Side-chain replacements in a minibinder against HypA

The target was the hydrogenase maturation nickel metallochaperone HypA from Acidobacteriota.

Target sequence: MHELSIAVSIVDAVCEELQRRGDPRLIAVHLTMGALSGVVKESLLFAYDAACEGTPLAGTQLVIEETPGEEFLVTALEIEDERDAAD

Starting binder sequence: DETFFIDVEIRRTDDGTFPDDDELHRGPNVRISVRRLPDGLVEVTLRVRNDNGRVARRRLIAPARARTIRIRVRIVDDPDGPRLRVRLTAENQ

Modelled complex:
């Protein structure tokens, strides 16, 4: 439940940010996660997939970069700009 | 069939802001730049062109509160266009 609550919070925040930006095509959510953060990587990945169901983030990837410290933060939203590919 | 990596780092200046409208990397096939967004966020733009002339672009929207953002871009040349894998690490306040 801890990781599911975290995953839902991430998904909600990301959905809100994407709406503010005109619903671009999200490829991935990037997360920095410290070994001392108390979050289990595999549990969070499972919870992320579940939390994304029924949202615009269904099928997107959560990319986790592990560090030794206590960090736990969304590092970036990776967006593919399909209009640029046509240049 | 070649794979290569580009590493860039974006660090807040002494006044607490990120660089605005700056070019972090410029090569024959890869351009990486940064722009500050109105709400204090930053946007990093990646533009990669392969030998076929196909272009991949990515935008990374990162929280302005991060003190340092490190980006590694792995680029794999592919007949359908460059494939990018992006790894980011950030330190927050």
């Amino acid at each position: 439940m801890h990781e599911l609550s975290i995953a839902v919070s991430i998904v909600d925040a990301v959905c809100e940010e994407l709406q503010r930006r005109g619903d671009p095509r999200l490829i991935a959510v990037h997360l920095t996660m410290g070994a001392l953060s108390g979050v289990v990587k595999e549990s969070l990945l499972f919870a992320y997939d579940a939390a994304c169901e029924g949202t615009p983030l269904a099928g997107t990837q959560l990319v986790i970069e592990e560090t030794p410290g206590e960090e736990f933060l969304v590092t970036a939203l990776e967006i593919e700009d399909e209009r640029d590919a046509a240049d | 069939d070649e794979t290569f990596f580009i590493d860039v780092e974006i660090r807040r200046t002494d006044d607490g802001t990120f660089p605005d409208d700056d070019e972090l990397h410029r090569g024959p096939n890869v351009r990486i730049s940064v722009r500050r967004l109105p709400d204090g966020l930053v946007e990093v733009t990646l533009r990669v062109r392969n030998d076929n002339g196909r272009v991949a672009r990515r935008r990374l929207i990162a929280p302005a509160r991060a003190r340092t953002i490190r980006i590694r871009v792995r680029i794999v040349d592919d007949p359908d266009g460059p494939r990018l894998r992006v790894r980011l690490t950030a330190e927050n306040q």

All structures and binding outcomes here were predicted by computer, and none was measured.

The first variant put tyrosine in place of the binder's Val86 and was predicted to bind far worse than the starting design, which remained the parent sequence. Valine had rested against the target's His30 and Glu78. The variant could not be placed reliably on the target, perhaps because that spot lacked room for an aromatic ring.

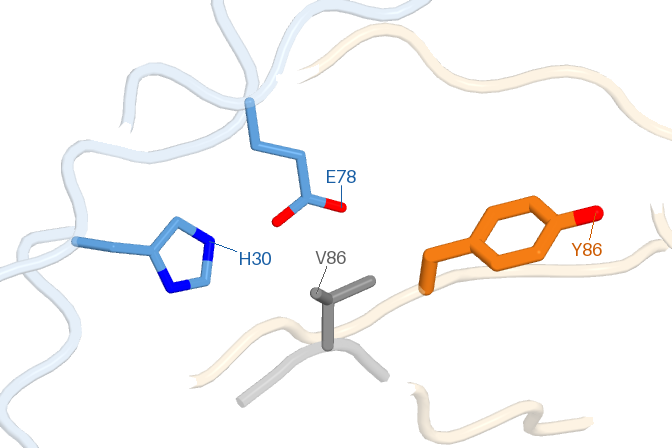
Tyrosine in place of Val86, laid onto the earlier design's pose near the target's His30 and Glu78, with the old side chain gray, the new one orange and target residues blue. Only one of the repeated predictions is pictured each time, with dashes for its possible hydrogen bonds; the text goes by what most predictions agree on, which may be fewer bonds.

With threonine in place of the binder's Leu37, predicted binding was worse. Both side chains only grazed the target's Arg21, but the backbone hydrogen bond from the binder's Ala90 to the target's Thr32 disappeared, suggesting an indirect effect.

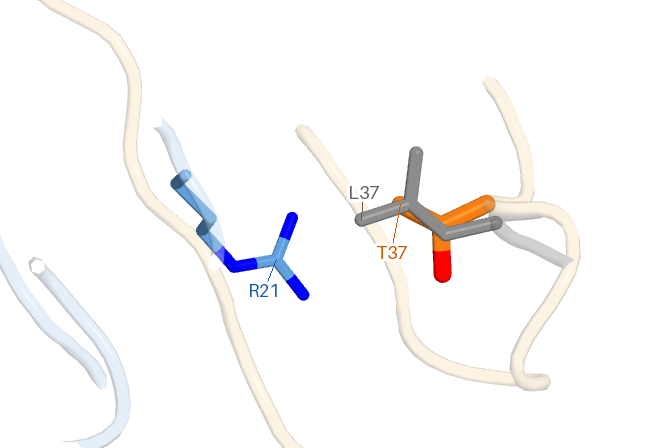
Threonine in place of Leu37, beside the target's Arg21.

Phenylalanine in place of the same Leu37 was also predicted to bind worse, and its position on the target was uncertain. Since neither a smaller polar residue nor a larger hydrophobic one matched it, leucine may have best fitted the binder's own packing around this strand.

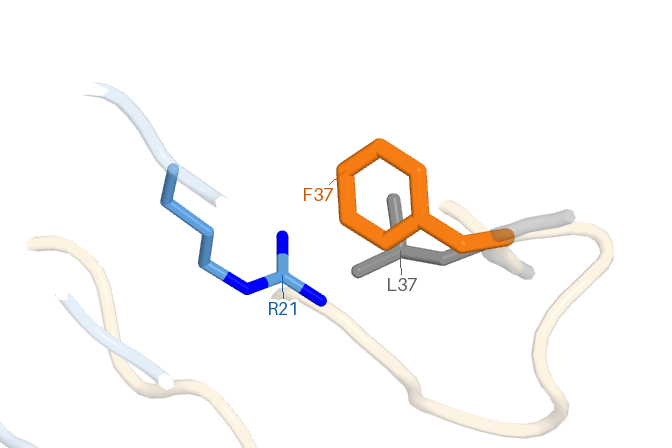
Phenylalanine in place of Leu37, beside the target's Arg21.

A variant with valine in place of the binder's Ala62 and alanine in place of Thr89 was predicted to bind better, and became the parent sequence. Position 62 still brushed the target's Thr75 and Ala76, and position 89 still lay against its Glu65. These unchanged contacts explained neither the gain nor which replacement produced it.

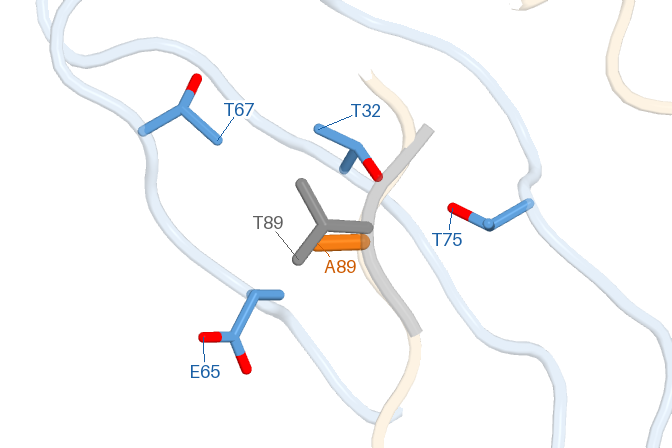
Alanine in place of Thr89, with the target's Thr32, Glu65, Thr67 and Thr75.

Tyrosine in place of the binder's Leu41, together with isoleucine in place of Leu88, left predicted binding about the same, and neither was kept. Tyrosine, like leucine, only skimmed the target's helical Glu17 and Arg21. Isoleucine held on to the target's His30 and Thr75 but lost Ala76, so a similar aliphatic side chain seemed tolerable there.

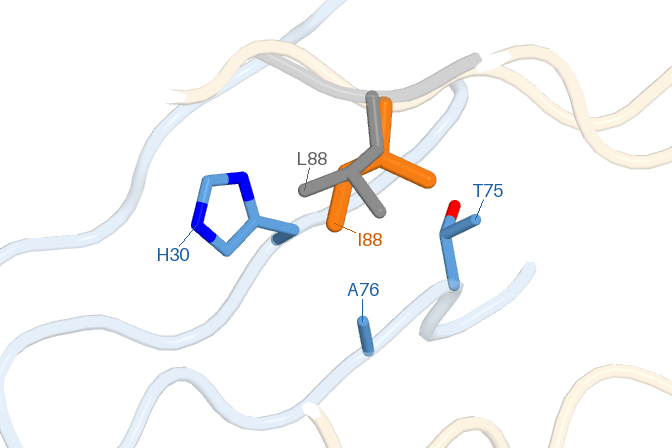
Isoleucine in place of Leu88, with the target's His30, Thr75 and Ala76.

Pairing tyrosine in place of Leu41 with asparagine in place of the binder's Arg58 gave a variant predicted to bind far worse. The tyrosine now pressed on the target's Glu17. Arginine had lain across the target's Ile27 and Glu78 and formed a salt bridge with the latter, whereas short, neutral asparagine offered only a hydrogen bond to Glu78. The binder's Ala89 and Ala90 also lost their contacts with the target's Glu65 and Thr32, respectively. Tyr41 having been tolerated before, losing the arginine was the likelier cause.

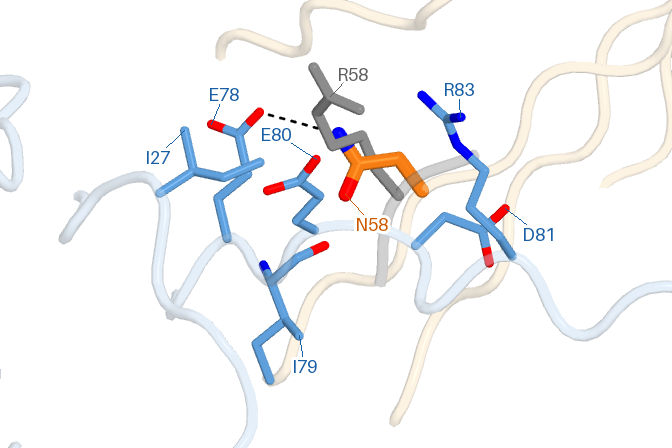
Asparagine in place of Arg58, with target residues including Ile27 and Glu78.

Predicted binding was far worse with glutamate in place of the binder's Ala56 and tyrosine in place of Ala90, and no dependable complex emerged. Ala56 had made no lasting contact, while Ala90 had touched the target's Leu73 and hydrogen-bonded through its backbone to Thr32. A ring might have crowded that close approach, or the added charge might have suited the acidic target poorly.

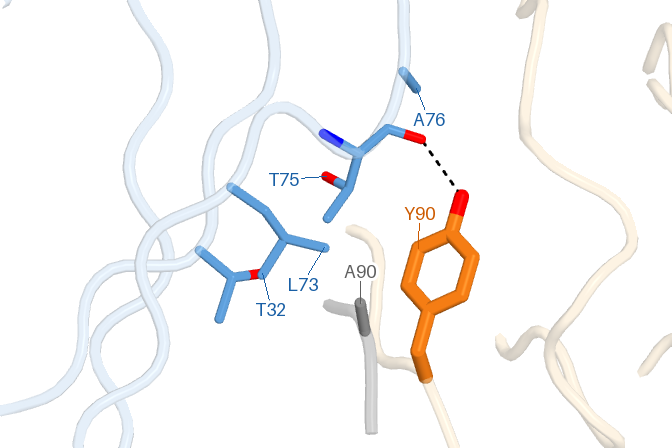
Tyrosine in place of Ala90, with the target's Thr32, Leu73, Thr75 and Ala76.

Tyrosine in place of Asp39, in a binder loop, was predicted to bind far worse. Neither residue touched the target consistently, so the contacts left this unexplained. Aspartate often stabilizes turns and may have done so here.

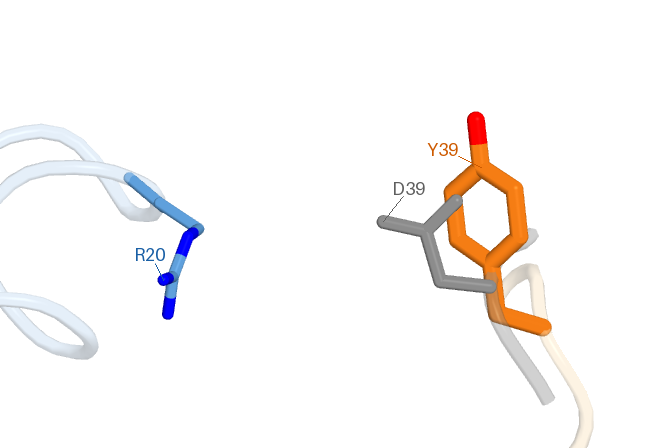
Tyrosine in place of Asp39, near the target's Arg20.

The variant carrying glutamate in place of the binder's Arg54 and proline in place of Leu88 was predicted to bind far worse, with no reliable placement. Arg54 had only grazed the target's Ala86, but Leu88 had covered its His30, Thr75 and Ala76. Proline lacks a backbone NH and may have disrupted the strand, although the charge reversal could also have contributed.

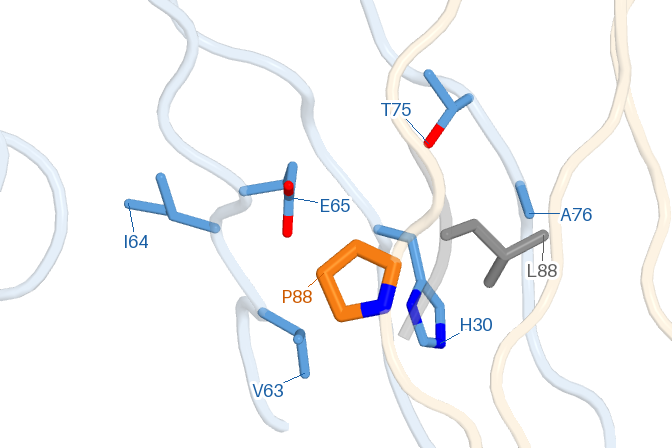
Proline in place of Leu88, with target residues including His30, Thr75 and Ala76.

On its own, glutamate in place of the binder's Arg57 made predicted binding far worse. Arginine had rested on the target's Asp81 and formed a salt bridge with Asp84. Glutamate still met Asp81, but brought like charges together and lost the bridge, while the hydrogen bond from the binder's Ala90 to the target's Thr32 also went. Repulsion from this acidic loop was the probable reason.

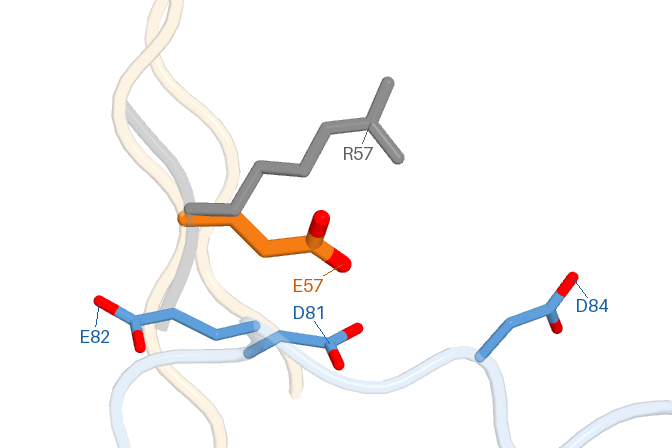
Glutamate in place of Arg57, with the target's Asp81, Glu82 and Asp84.

Arginine in place of the binder's Ile61 and glutamate in place of Arg87 together were predicted to bind far worse, leaving the arrangement of the complex uncertain. Ile61 had leaned on the target's Arg21 and paired its backbone with Leu77, and Arg87 had lightly touched the target's Glu65 and nearby residues. Either replacement could have set like charges side by side.

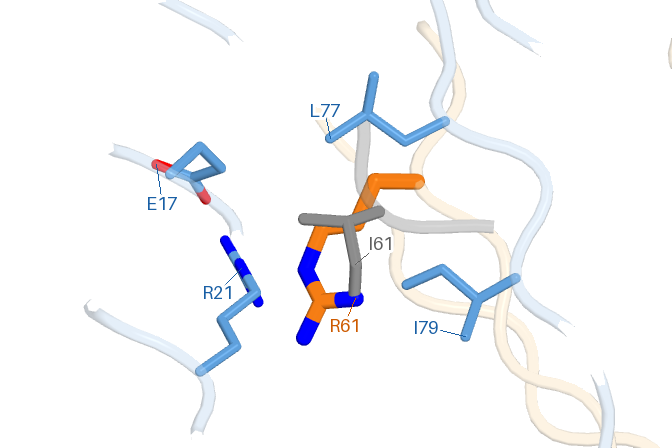
Arginine in place of Ile61, with the target's Glu17, Arg21, Leu77 and Ile79.

With phenylalanine in place of the binder's Pro63, the design was predicted to bind better and became the new parent sequence. Proline, in the loop following the strand that paired with the target, had made only glancing contact with the target's Val74, Thr75 and Ala76. Phenylalanine settled against Glu17, Thr75, Ala76 and Leu77, and both it and the binder's Ala64 formed backbone hydrogen bonds with Thr75. A broad ring and a freed backbone NH plausibly extended the interface enough to outweigh the loss of the bond from the binder's Ala90 to the target's Thr32.

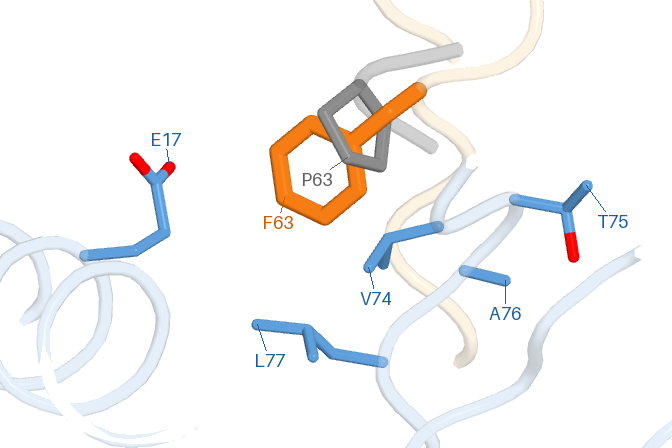
Phenylalanine in place of Pro63, with the target's Glu17, Val74, Thr75, Ala76 and Leu77.

Proline in place of the binder's Val42, combined with aspartate in place of Gly81, was predicted to bind far worse. Neither position had steady target contact before or after. The binder's Leu60, Ile61 and Leu88 gained packing, but its Arg58 stopped packing on the target's Glu78 and its Ala64 lost hold of Thr75. Proline in a strand or the loss of a flexible loop glycine could have distorted the fold.

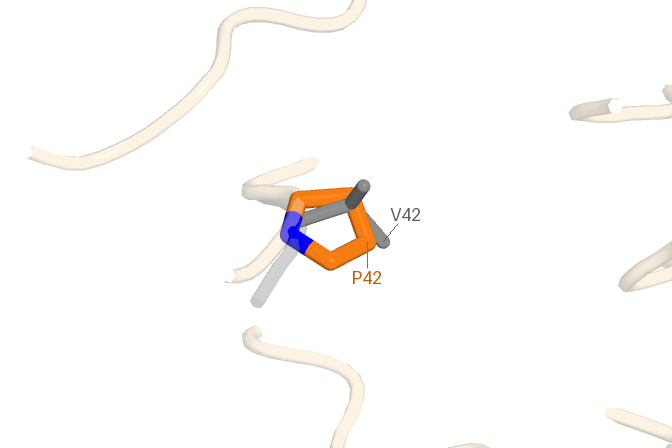
Proline in place of Val42, with no target residue close enough to draw.

Far worse binding was also predicted for aspartate in place of the binder's Gly81 alongside isoleucine in place of Val86. The aspartate stayed clear of the target, while isoleucine lost valine's contact with the target's His30 and only brushed Glu78. Despite new packing elsewhere, backbone bonds from the binder's Arg57 and Ala64 to the target's Asp81 and Thr75, respectively, were lost. The shared Gly81 replacement was a suspect, though never tested alone.

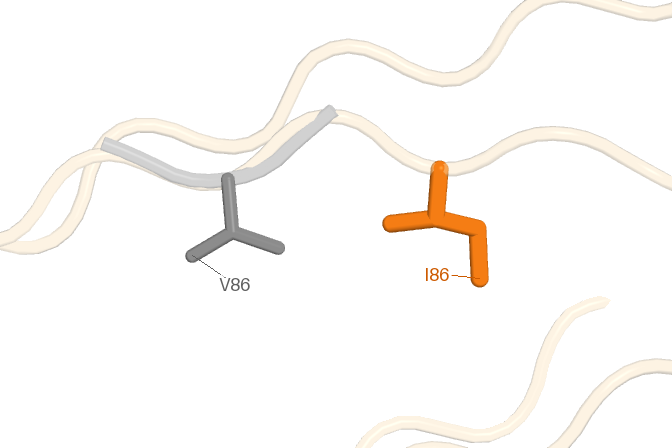
Isoleucine in place of Val86, with the old binder laid onto the new pose and no target residue close enough to draw.

Asparagine in place of the binder's Arg59 and tryptophan in place of Ile61 yielded a variant predicted to bind worse. The two positions kept their backbone bonds to the target's Ile79 and Leu77, respectively. Asparagine removed a like-charge encounter with the target's Arg83 and touched Asp81, while tryptophan spread over Arg21, Pro24 and Ile79. The binder's Leu41 also gained packing on Arg21. These apparently helpful contacts did not account for the decline.

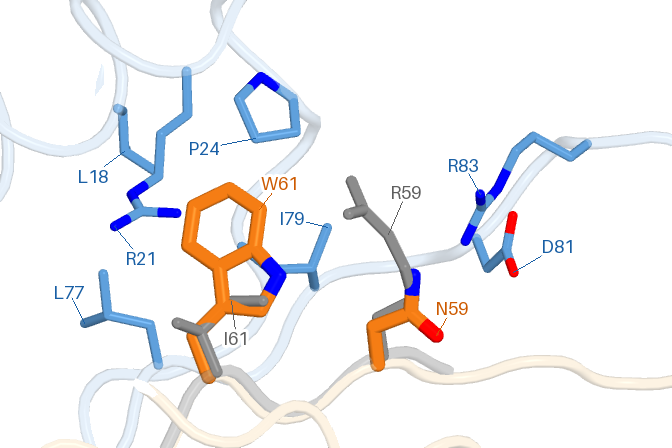
Tryptophan in place of Ile61 and asparagine in place of Arg59, with target residues including Arg21, Pro24, Ile79, Asp81 and Arg83.

When tyrosine went in place of the binder's Leu60 and leucine in place of Arg87, predicted binding was far worse. Tyrosine kept leucine's packing on the target's Glu78, hydrogen-bonded to it and reached His30, but the binder's Val86 lost both of those partners. Leu87 could not reproduce arginine's salt bridge with the target's Glu65. Displacement of Val86, the missing charge or both may have been responsible.

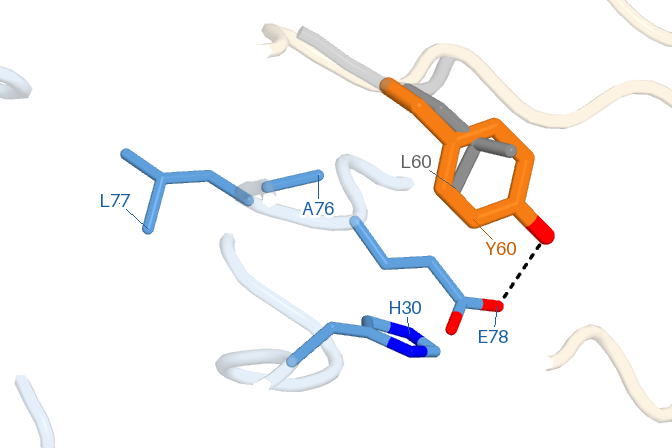
Tyrosine in place of Leu60, with the target's His30, Ala76, Leu77 and Glu78.

Glycine in place of the binder's Ala66, with isoleucine in place of Val86, was predicted to bind about as well as the parent sequence, which was retained. Loop position 66 remained without steady target contact, and isoleucine sat on the target's His30 and Glu78 as valine had. This tolerance strengthened the suspicion that replacing the binder's Gly81 had caused the earlier loss.

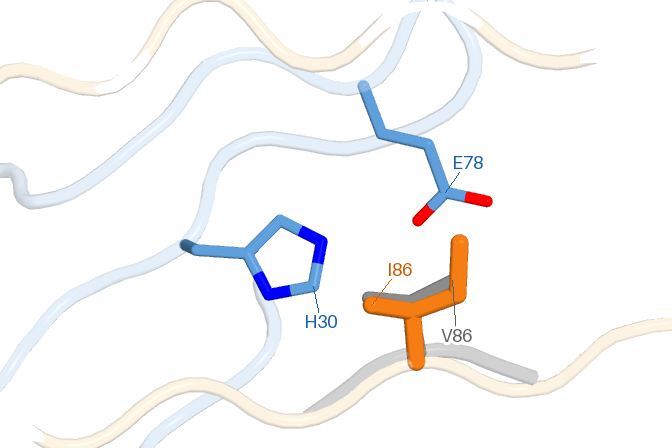
Isoleucine in place of Val86, with the target's His30 and Glu78.

The best design overall carried valine in place of Ala62, phenylalanine in place of Pro63 and alanine in place of Thr89. It was predicted to bind far better than the starting design, with a confidently modelled interface.

Final binder sequence: DETFFIDVEIRRTDDGTFPDDDELHRGPNVRISVRRLPDGLVEVTLRVRNDNGRVARRRLIVFARARTIRIRVRIVDDPDGPRLRVRLAAENQ

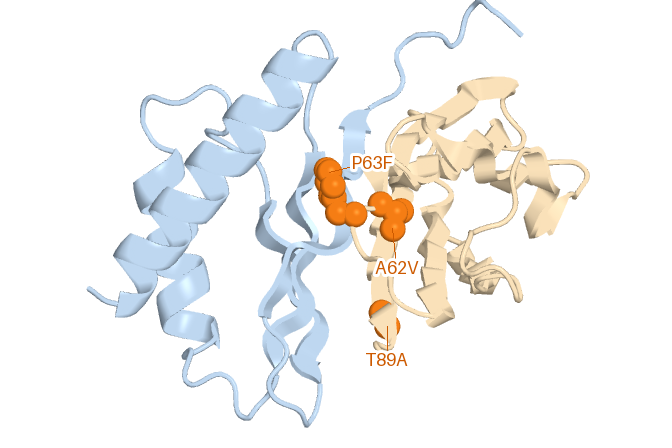
The whole final complex, with the target pale blue, the binder pale orange and side chains that differ from the start as orange spheres.

The predictions favored a binder that paired its backbone along the target's Thr75, Leu77, Ile79 and Asp81, using binder positions 57, 59, 61, 63 and 64. Phenylalanine at 63, able both to pack and to donate a backbone hydrogen bond, gave the only gain traceable to a single replacement. The target's acidic residues favored arginine at binder position 57 near Asp81 and Asp84, and probably at 58 and 87, opposite Glu78 and Glu65. The surface around the target's His30, Ala76 and Glu78 appeared to suit aliphatic side chains: leucine at binder position 60, valine or isoleucine at 86, and leucine or isoleucine at 88.

The predictions argued against glutamate at binder position 57 and tyrosine at 86. On the weaker evidence of paired replacements, they also disfavored proline within strands, aromatic bulk at 60, 61 or 90, and arginine at 61. They favored keeping the binder's Leu37, Asp39 and probably Gly81, even though these made little or no contact with the target.